Designing a nanobody against an actinomycete plasmid activator

The target is the plasmid replication, integration and excision activator from Actinomycetes.

Target sequence: MAIQGPIPVTYAMVFPHGCYVVGEVEPVKDFDASAGGRFVQARDKQTGELVWQVAVMDGDPTLKPAQKTVAVKILAPVQPVPPQPMPGLPFTPVEFDGVSITPYVNAAGRLAYSIKVREMHAPRQNAQPVQTASSKASAGRDAA

Starting nanobody, numbered sequentially: EVQLVESGGGLVQAGGSLRLSCVASGINISTDLLAWYRQPPGNERDWVATILHDIPKYADSVKGRFTVSRDNAKNTLYLQMNSLEPEDTATYYCWDGRFQIWGQGTLVTVSS

Predicted complex (target, then binder):
């Protein structure tokens, strides 16, 4: 099998129920280069760009508690800034562009996926289809 | 069309209770971050409560008095308001964070 690099996918394929930032955007440590006690931020092997990470809560209602929060890696030259949060809200709704996944075998011997993205931004209004797309619902009513 | 429509507001005496409803149409809200906000007369919109999955969170001013819940079968968000105080007087709005949609609001007036 030749698939070993990032596999481009759409945002909706990964987060069909949306997702929400639940933490801070932090730099990812390069453990080998940081062995001298100095923090060295990791760079992506494919692009050479700095790697950032943010925890998001998946909107999928069928996930067990341990599966609801997932790390998303962001490849960017400067620290990404999440969308402006709503006042008082502990979560920030987000969408991602330039999404790719890399399959790997985790420490438990199971298939897992690393999620990398190029951009993080606020959800676009009326842009999210789950079971019924807004544009599909409009077009389907008119049979166009 | 996609809408959130609040109802259940009205005039109530201090110490009373009300239950607000927010009915969604055109979207399924069962997986969404949902919130209640309120706007007191002459003031800015304040966060009241939120629910995501099974986890509610509350502003300190309403904690212990208000309960947010969701009925997925009715596609409806609720706010149970107990021990109402005159300071709870406001227009109450529901909000869906996934679709970035506000309802039109329902007025709650708490008299002394």
């Amino acid at each position: 099998m030749a698939i070993q690099g990032p596999i481009p996918v759409t945002y909706a394929m990964v987060f069909p129920h949306g997702c929400y930032v639940v933490g801070e955007v932090e730099p990812v440590k390069d453990f080998d280069a940081s062995a001298g006690g100095r923090f060295v931020q990791a760079r992506d092997k494919q692009t050479g760009e700095l790697v950032w990470q943010v925890a998001v809560m998946d909107g999928d209602p069928t996930l067990k508690p341990a599966q609801k929060t997932v790390a998303v890696k962001i490849l960017a030259p400067v620290q990404p800034v999440p969308p402006q949060p709503m006042p008082g809200l502990p979560f920030t709704p987000v969408e991602f562009d330039g999404v790719s996944i890399t399959p790997y075998v985790n420490a438990a011997g199971r298939l897992a996926y690393s999620i990398k993205v190029r951009e993080m931004h606020a959800p676009r209004q009326n842009a999210q289809p789950v079971q019924t797309a807004s544009s599909k619902a409009s077009a389907g009513r008119d049979a166009a | 069309e996609v809408q959130l429509v609040e109802s259940g507001g009205g005039l109530v005496q201090a110490g009373g209770s009300l239950r607000l409803s927010c009915v969604a149409s055109g979207i399924n809200i069962s997986t969404d971050l949902l919130a209640w906000y309120r706007q007191p007369p002459g003031n800015e919109r304040d966060w009241v409560a939120t629910i995501l999955h099974d986890i509610p969170k509350y502003a300190d001013s309403v904690k212990g008095r208000f309960t947010v819940s969701r009925d997925n079968a009715k596609n409806t968000l609720y706010l149970q308001m107990n021990s109402l105080e005159p300071e709870d007087t406001a227009t109450y709005y529901c909000w869906d964070g996934r679709f970035q949609i506000w309802g039109q609001g329902t007025l709650v007036t708490v008299s002394s």

No experiment stands behind these structures or binding outcomes; all are computed predictions.

Problem. Binder Thr50, in CDR2, rests against the target's Leu89 and Pro90. Suppose T50M were present. Would the nanobody become a poorer binder?

Solution. No, it is predicted to be a better one, and becomes the parent. Met50 keeps both contacts and adds the target's Phe91. Its longer, flexible side chain probably covers this hydrophobic loop more fully.

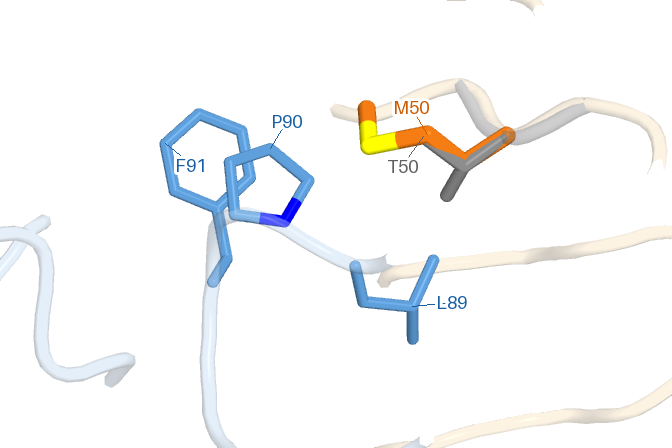
T50M beside target Leu89, Pro90 and Phe91, with the old side chain gray, the new one orange and target residues blue. Each close-up shows one of several predicted models, with close polar atoms joined by dashes; the text follows the consensus of the predictions, so the two can differ.

Problem. Binder His53, in CDR2, touches the target's Met57, Gly59, Pro61 and Lys68 and hydrogen-bonds to the Asp58 backbone. With H53N, would the complex be more or less stable?

Solution. About equally stable in the prediction, so the parent stays. Asn53 retains only the contact with target Pro61, and the contacts do not explain why this costs so little.

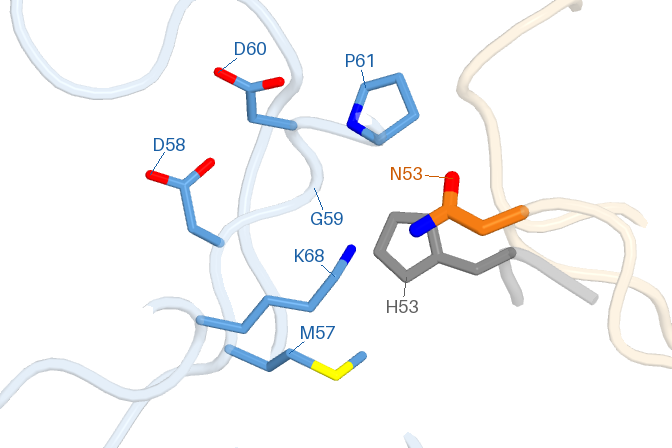
H53N with target Met57 through Pro61 and Lys68.

Problem. Binder Leu33, in CDR1, lies against the target's Tyr20, Phe91 and Pro93, its backbone hydrogen-bonded to Tyr20. Does L33H compromise recognition?

Solution. Yes, predicted recognition suffers badly, and the substitution is dropped. No reliable bound arrangement emerges. A polar imidazole probably fits poorly among these largely hydrophobic rings.

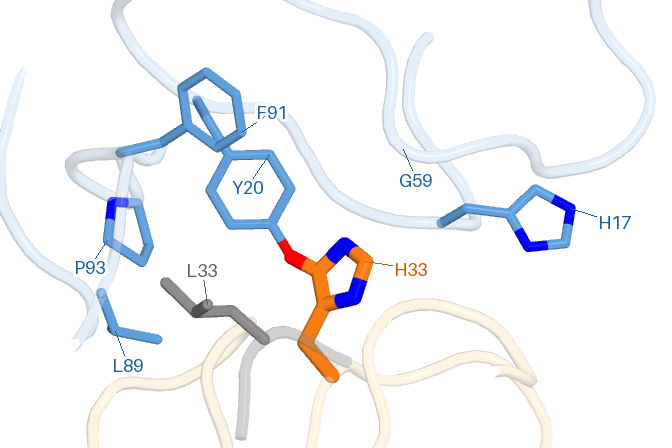
L33H with nearby target residues, including Tyr20, Phe91 and Pro93.

Problem. Binder Phe99, in CDR3, only grazes the target's Gln125. Does F99P make the nanobody a weaker binder?

Solution. No, predicted binding is essentially unchanged, and the parent stays. Pro99 grazes the same residue, while small gains and losses occur elsewhere. The aromatic ring apparently contributes little.

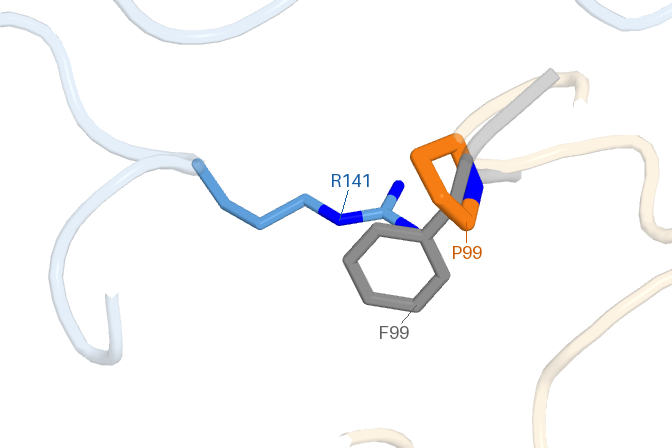
F99P with target Arg141, the old binder overlaid on the new pose.

Problem. Binder Thr31, in CDR1, touches the target's His17 and Pro61; binder His53 holds the Met57 region and Phe99 grazes target Gln125. Can a design with T31I, H53F and F99H out-bind the parent?

Solution. No, it is predicted to fall far short and is discarded. It has no dependable docking position, and with three simultaneous substitutions we cannot assign blame.

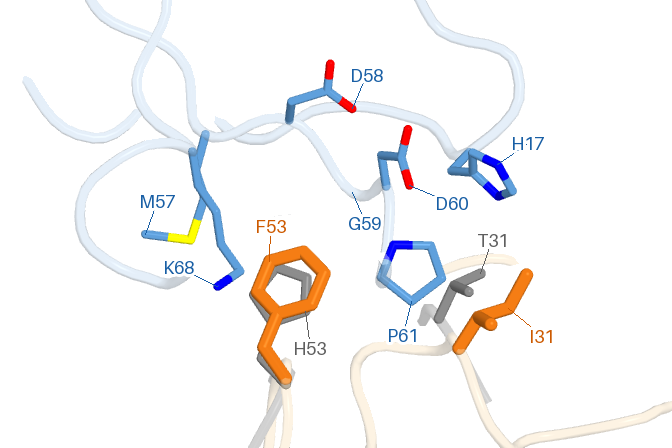
H53F and T31I with target His17, Met57 through Pro61, and Lys68.

Problem. Binder Thr31 touches target His17 and Pro61. In CDR3, Gln100 meets target Pro123 and Gln125, while Ile101 has no steady partner. Tell me if T31S, Q100L and I101W together compromise binding.

Solution. They don't; they greatly strengthen predicted binding, and this design becomes the parent. Ser31 keeps threonine's contacts, Leu100 only skims the target, and Trp101 reaches the target's Ala127, Gln128 and Pro129. The broad indole plausibly adds useful surface, but no design isolates its contribution.

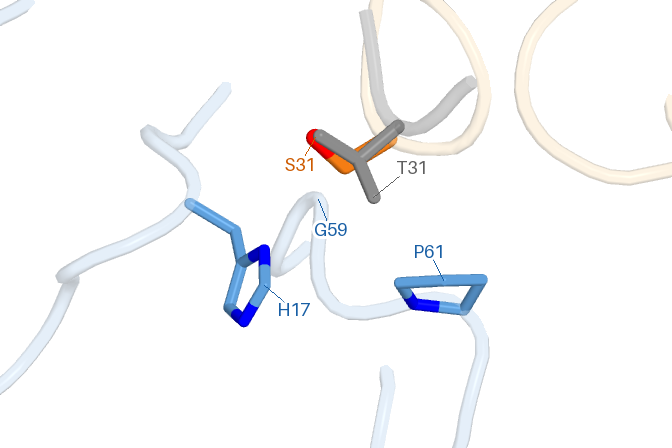
T31S with target His17, Gly59 and Pro61.

Problem. Binder Asp32, in CDR1, brushes the target's Tyr20. Suppose D32H were present. Would the nanobody become a poorer binder?

Solution. No, a better one by prediction, and it becomes the parent. His32 still only brushes Tyr20, but binder Val2 now meets target Pro129, and binder Arg98 meets target Gly18. The benefit may be indirect, perhaps from removing a charge at the interface's edge.

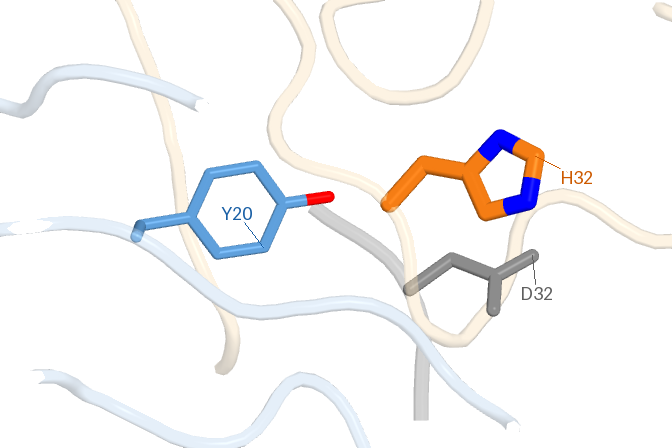
D32H beside target Tyr20.

Problem. Binder His53 now touches target Met57, Gly59 and Lys68 and bonds to the Asp58 backbone. With H53V, would the complex be more or less stable?

Solution. Much less stable, the prediction says, so histidine stays. Val53 touches only target Gly59 and Pro61. Asparagine lost similar contacts harmlessly in an earlier parent, so those losses cannot be the whole explanation; this site may prefer a neutral polar group.

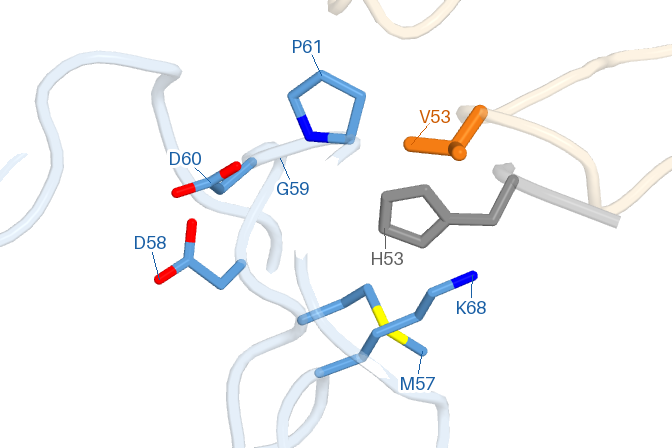
H53V with target Met57 through Pro61 and Lys68.

Problem. Binder Leu100 now lies against the target's Gln125 and hydrogen-bonds to it through its own backbone. Does L100P compromise recognition?

Solution. Yes, severely in the prediction, and leucine stays. Pro100 touches target Pro123, Gln125 and Asn126, but the hydrogen bond disappears. Proline lacks a backbone NH and restricts the loop, either of which could outweigh the extra contacts.

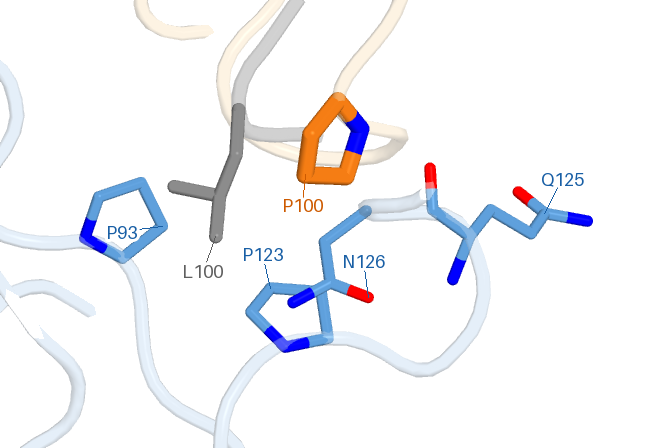
L100P with target Pro93, Pro123, Gln125 and Asn126.

Problem. Binder His53 has the target's positively charged Lys68 among its partners, along with Met57, Asp58 and Gly59. Does H53D make the nanobody a weaker binder?

Solution. Yes, it is predicted to be far weaker and is set aside. Asp53 forms a salt bridge with Lys68 and touches target Pro61, but the binder shifts and its Leu33 loses target Leu89 and Phe91. Since similarly sized asparagine was tolerated earlier, the charge may be responsible, possibly clashing with the target's Asp58 and Asp60.

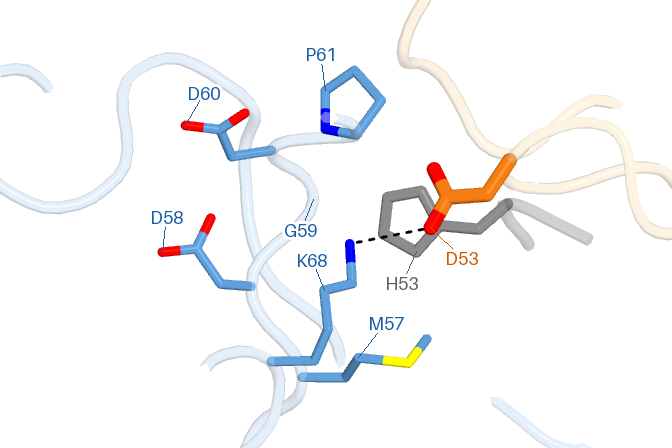
H53D with target Met57 through Pro61 and Lys68.

Problem. Binder Met50 spans the target's Leu89, Pro90 and Phe91. Can the M50I design out-bind the parent?

Solution. No, its predicted binding falls short, so methionine stays. Ile50 loses Leu89, and binder Tyr37 loses its hydrogen bond to the target's Pro87 backbone. Like threonine, isoleucine branches near the backbone and covers only two of the three residues, suggesting that reach matters as well as hydrophobicity.

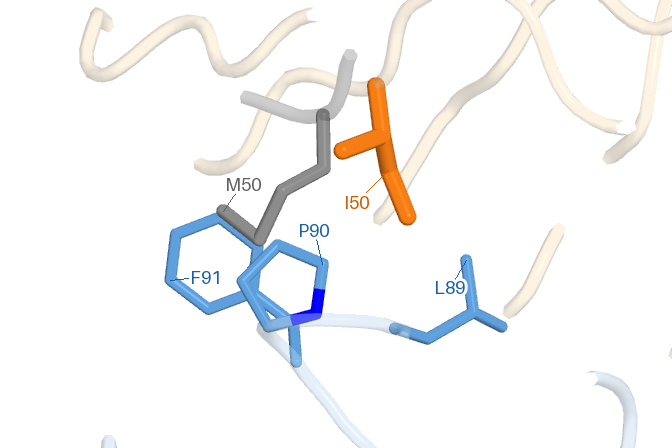
M50I with target Leu89, Pro90 and Phe91.

Problem. Binder Leu100 holds target Gln125 through packing and a backbone hydrogen bond. Tell me if L100M compromises binding.

Solution. Yes, predicted binding is compromised, and the parent stays. Met100 touches target Pro123 instead and loses the bond. Methionine has a normal backbone, so leucine's shape may help position the loop for that bond.

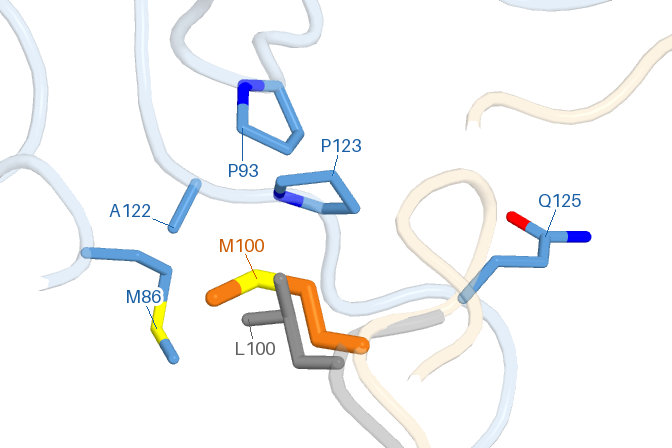
L100M with nearby target residues, including Pro123 and Gln125.

Problem. Binder Ser31 sits against the target's His17 and Gly59. Suppose S31I were present. Would the nanobody become a poorer binder?

Solution. Yes, a poorer one by prediction, so serine stays. Ile31 touches target His17 and Pro61, while binder Val2 and Arg98 lose target Pro129 and Gly18, respectively. A bulkier, nonpolar side chain may disturb how the binder sits.

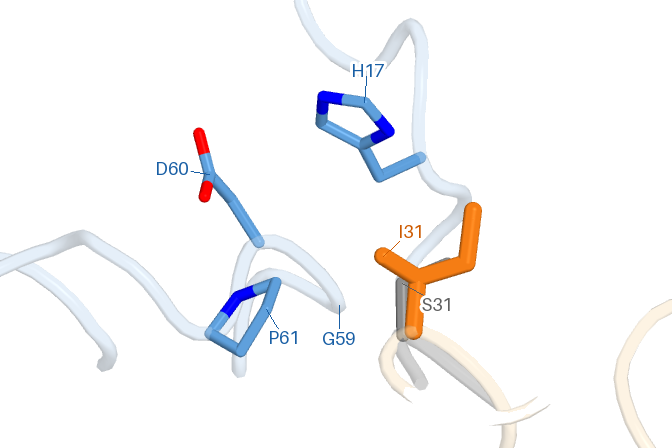
S31I with target His17, Gly59, Asp60 and Pro61.

Problem. Binder Phe99 now rests on the target's Asn126. With F99Y, would the complex be more or less stable?

Solution. About equally stable as modelled, and the parent stays. Tyr99 merely grazes target Gln125. Together with the proline result, this suggests a tolerant, peripheral position.

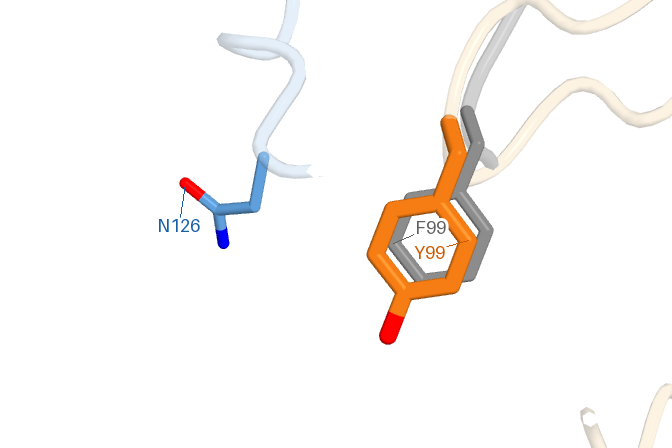
F99Y beside target Asn126.

Problem. Binder Gly97, in CDR3, lightly contacts the target's Tyr20, Pro93 and Pro123. Does G97V compromise recognition?

Solution. Yes, predicted recognition declines, so glycine stays. Val97 presses on Pro93, but the binder moves, losing contacts that include its Tyr37 bond to the target's Pro87 backbone. There is probably too little room for a branched side chain.

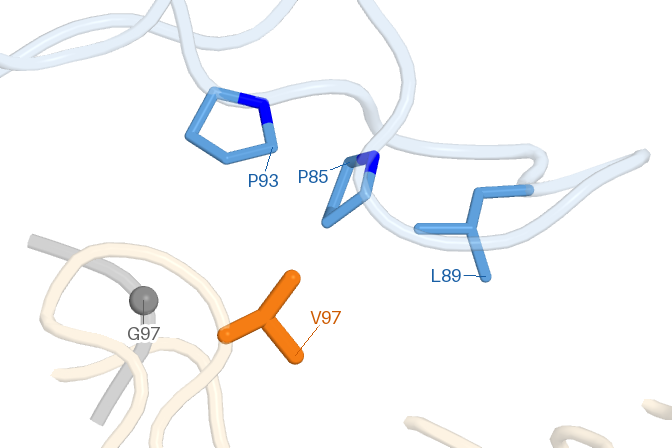
G97V with target Pro85, Leu89 and Pro93.

Problem. Binder Ser30, in CDR1, skims target Pro61; binder Leu52, in CDR2, contacts target Tyr20, Met57 and Phe91; and binder Phe99 meets target Asn126. Do S30D, L52P and F99D together make a weaker binder?

Solution. Yes, far weaker by prediction, and the parent stays. No trustworthy complex emerges. Losing leucine's hydrophobic packing is a plausible cause, but it cannot be separated from the two added negative charges.

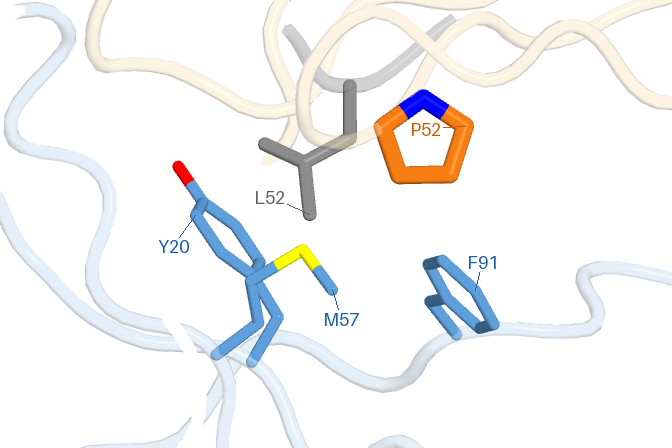
L52P with target Tyr20, Met57 and Phe91, the variant overlaid on the earlier design's pose.

The best design carries T31S, D32H, T50M, Q100L and I101W. It is predicted to bind far better than the starting nanobody, with a confidently modelled interface.

Its sequence: EVQLVESGGGLVQAGGSLRLSCVASGINISSHLLAWYRQPPGNERDWVAMILHDIPKYADSVKGRFTVSRDNAKNTLYLQMNSLEPEDTATYYCWDGRFLWWGQGTLVTVSS

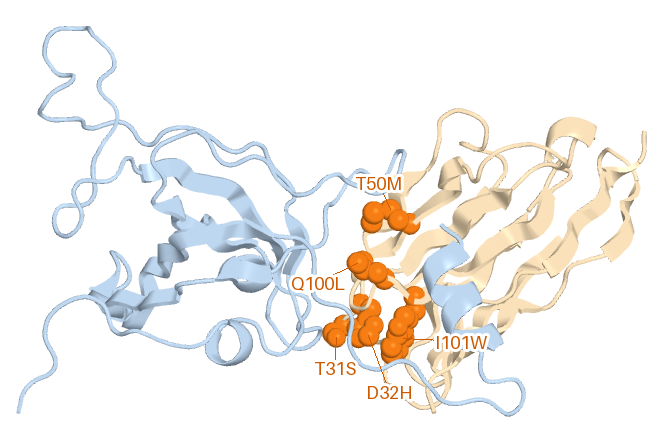
The whole final complex, with the target pale blue, the binder pale orange and the changed side chains as orange spheres.

What does this target want? The predictions favor hydrophobic coverage of its Tyr20 and its Met86 to Phe91 loop. The binder supplies this through Leu33, Leu52 and a long, unbranched Met50, supported by Tyr37, Trp47, Trp95 and Trp102, which were never varied. Near the target's His17 and Met57 to Lys68 region, the favored binder has a small Ser31, histidine over aspartate at 32, and histidine at 53, where asparagine was also tolerated in an earlier parent. Along the target's Gln125 to Pro129 stretch, it has Leu100 with its backbone hydrogen bond and, less certainly, a broad Trp101. Binder position 99 accepts proline or tyrosine.

The predictions argue against giving the binder histidine at 33, isoleucine at 31 or 50, valine at 53 or 97, aspartate at 53, and proline or methionine at 100. They give little reward to a new contact, even a salt bridge, when the rest of the interface shifts to accommodate it.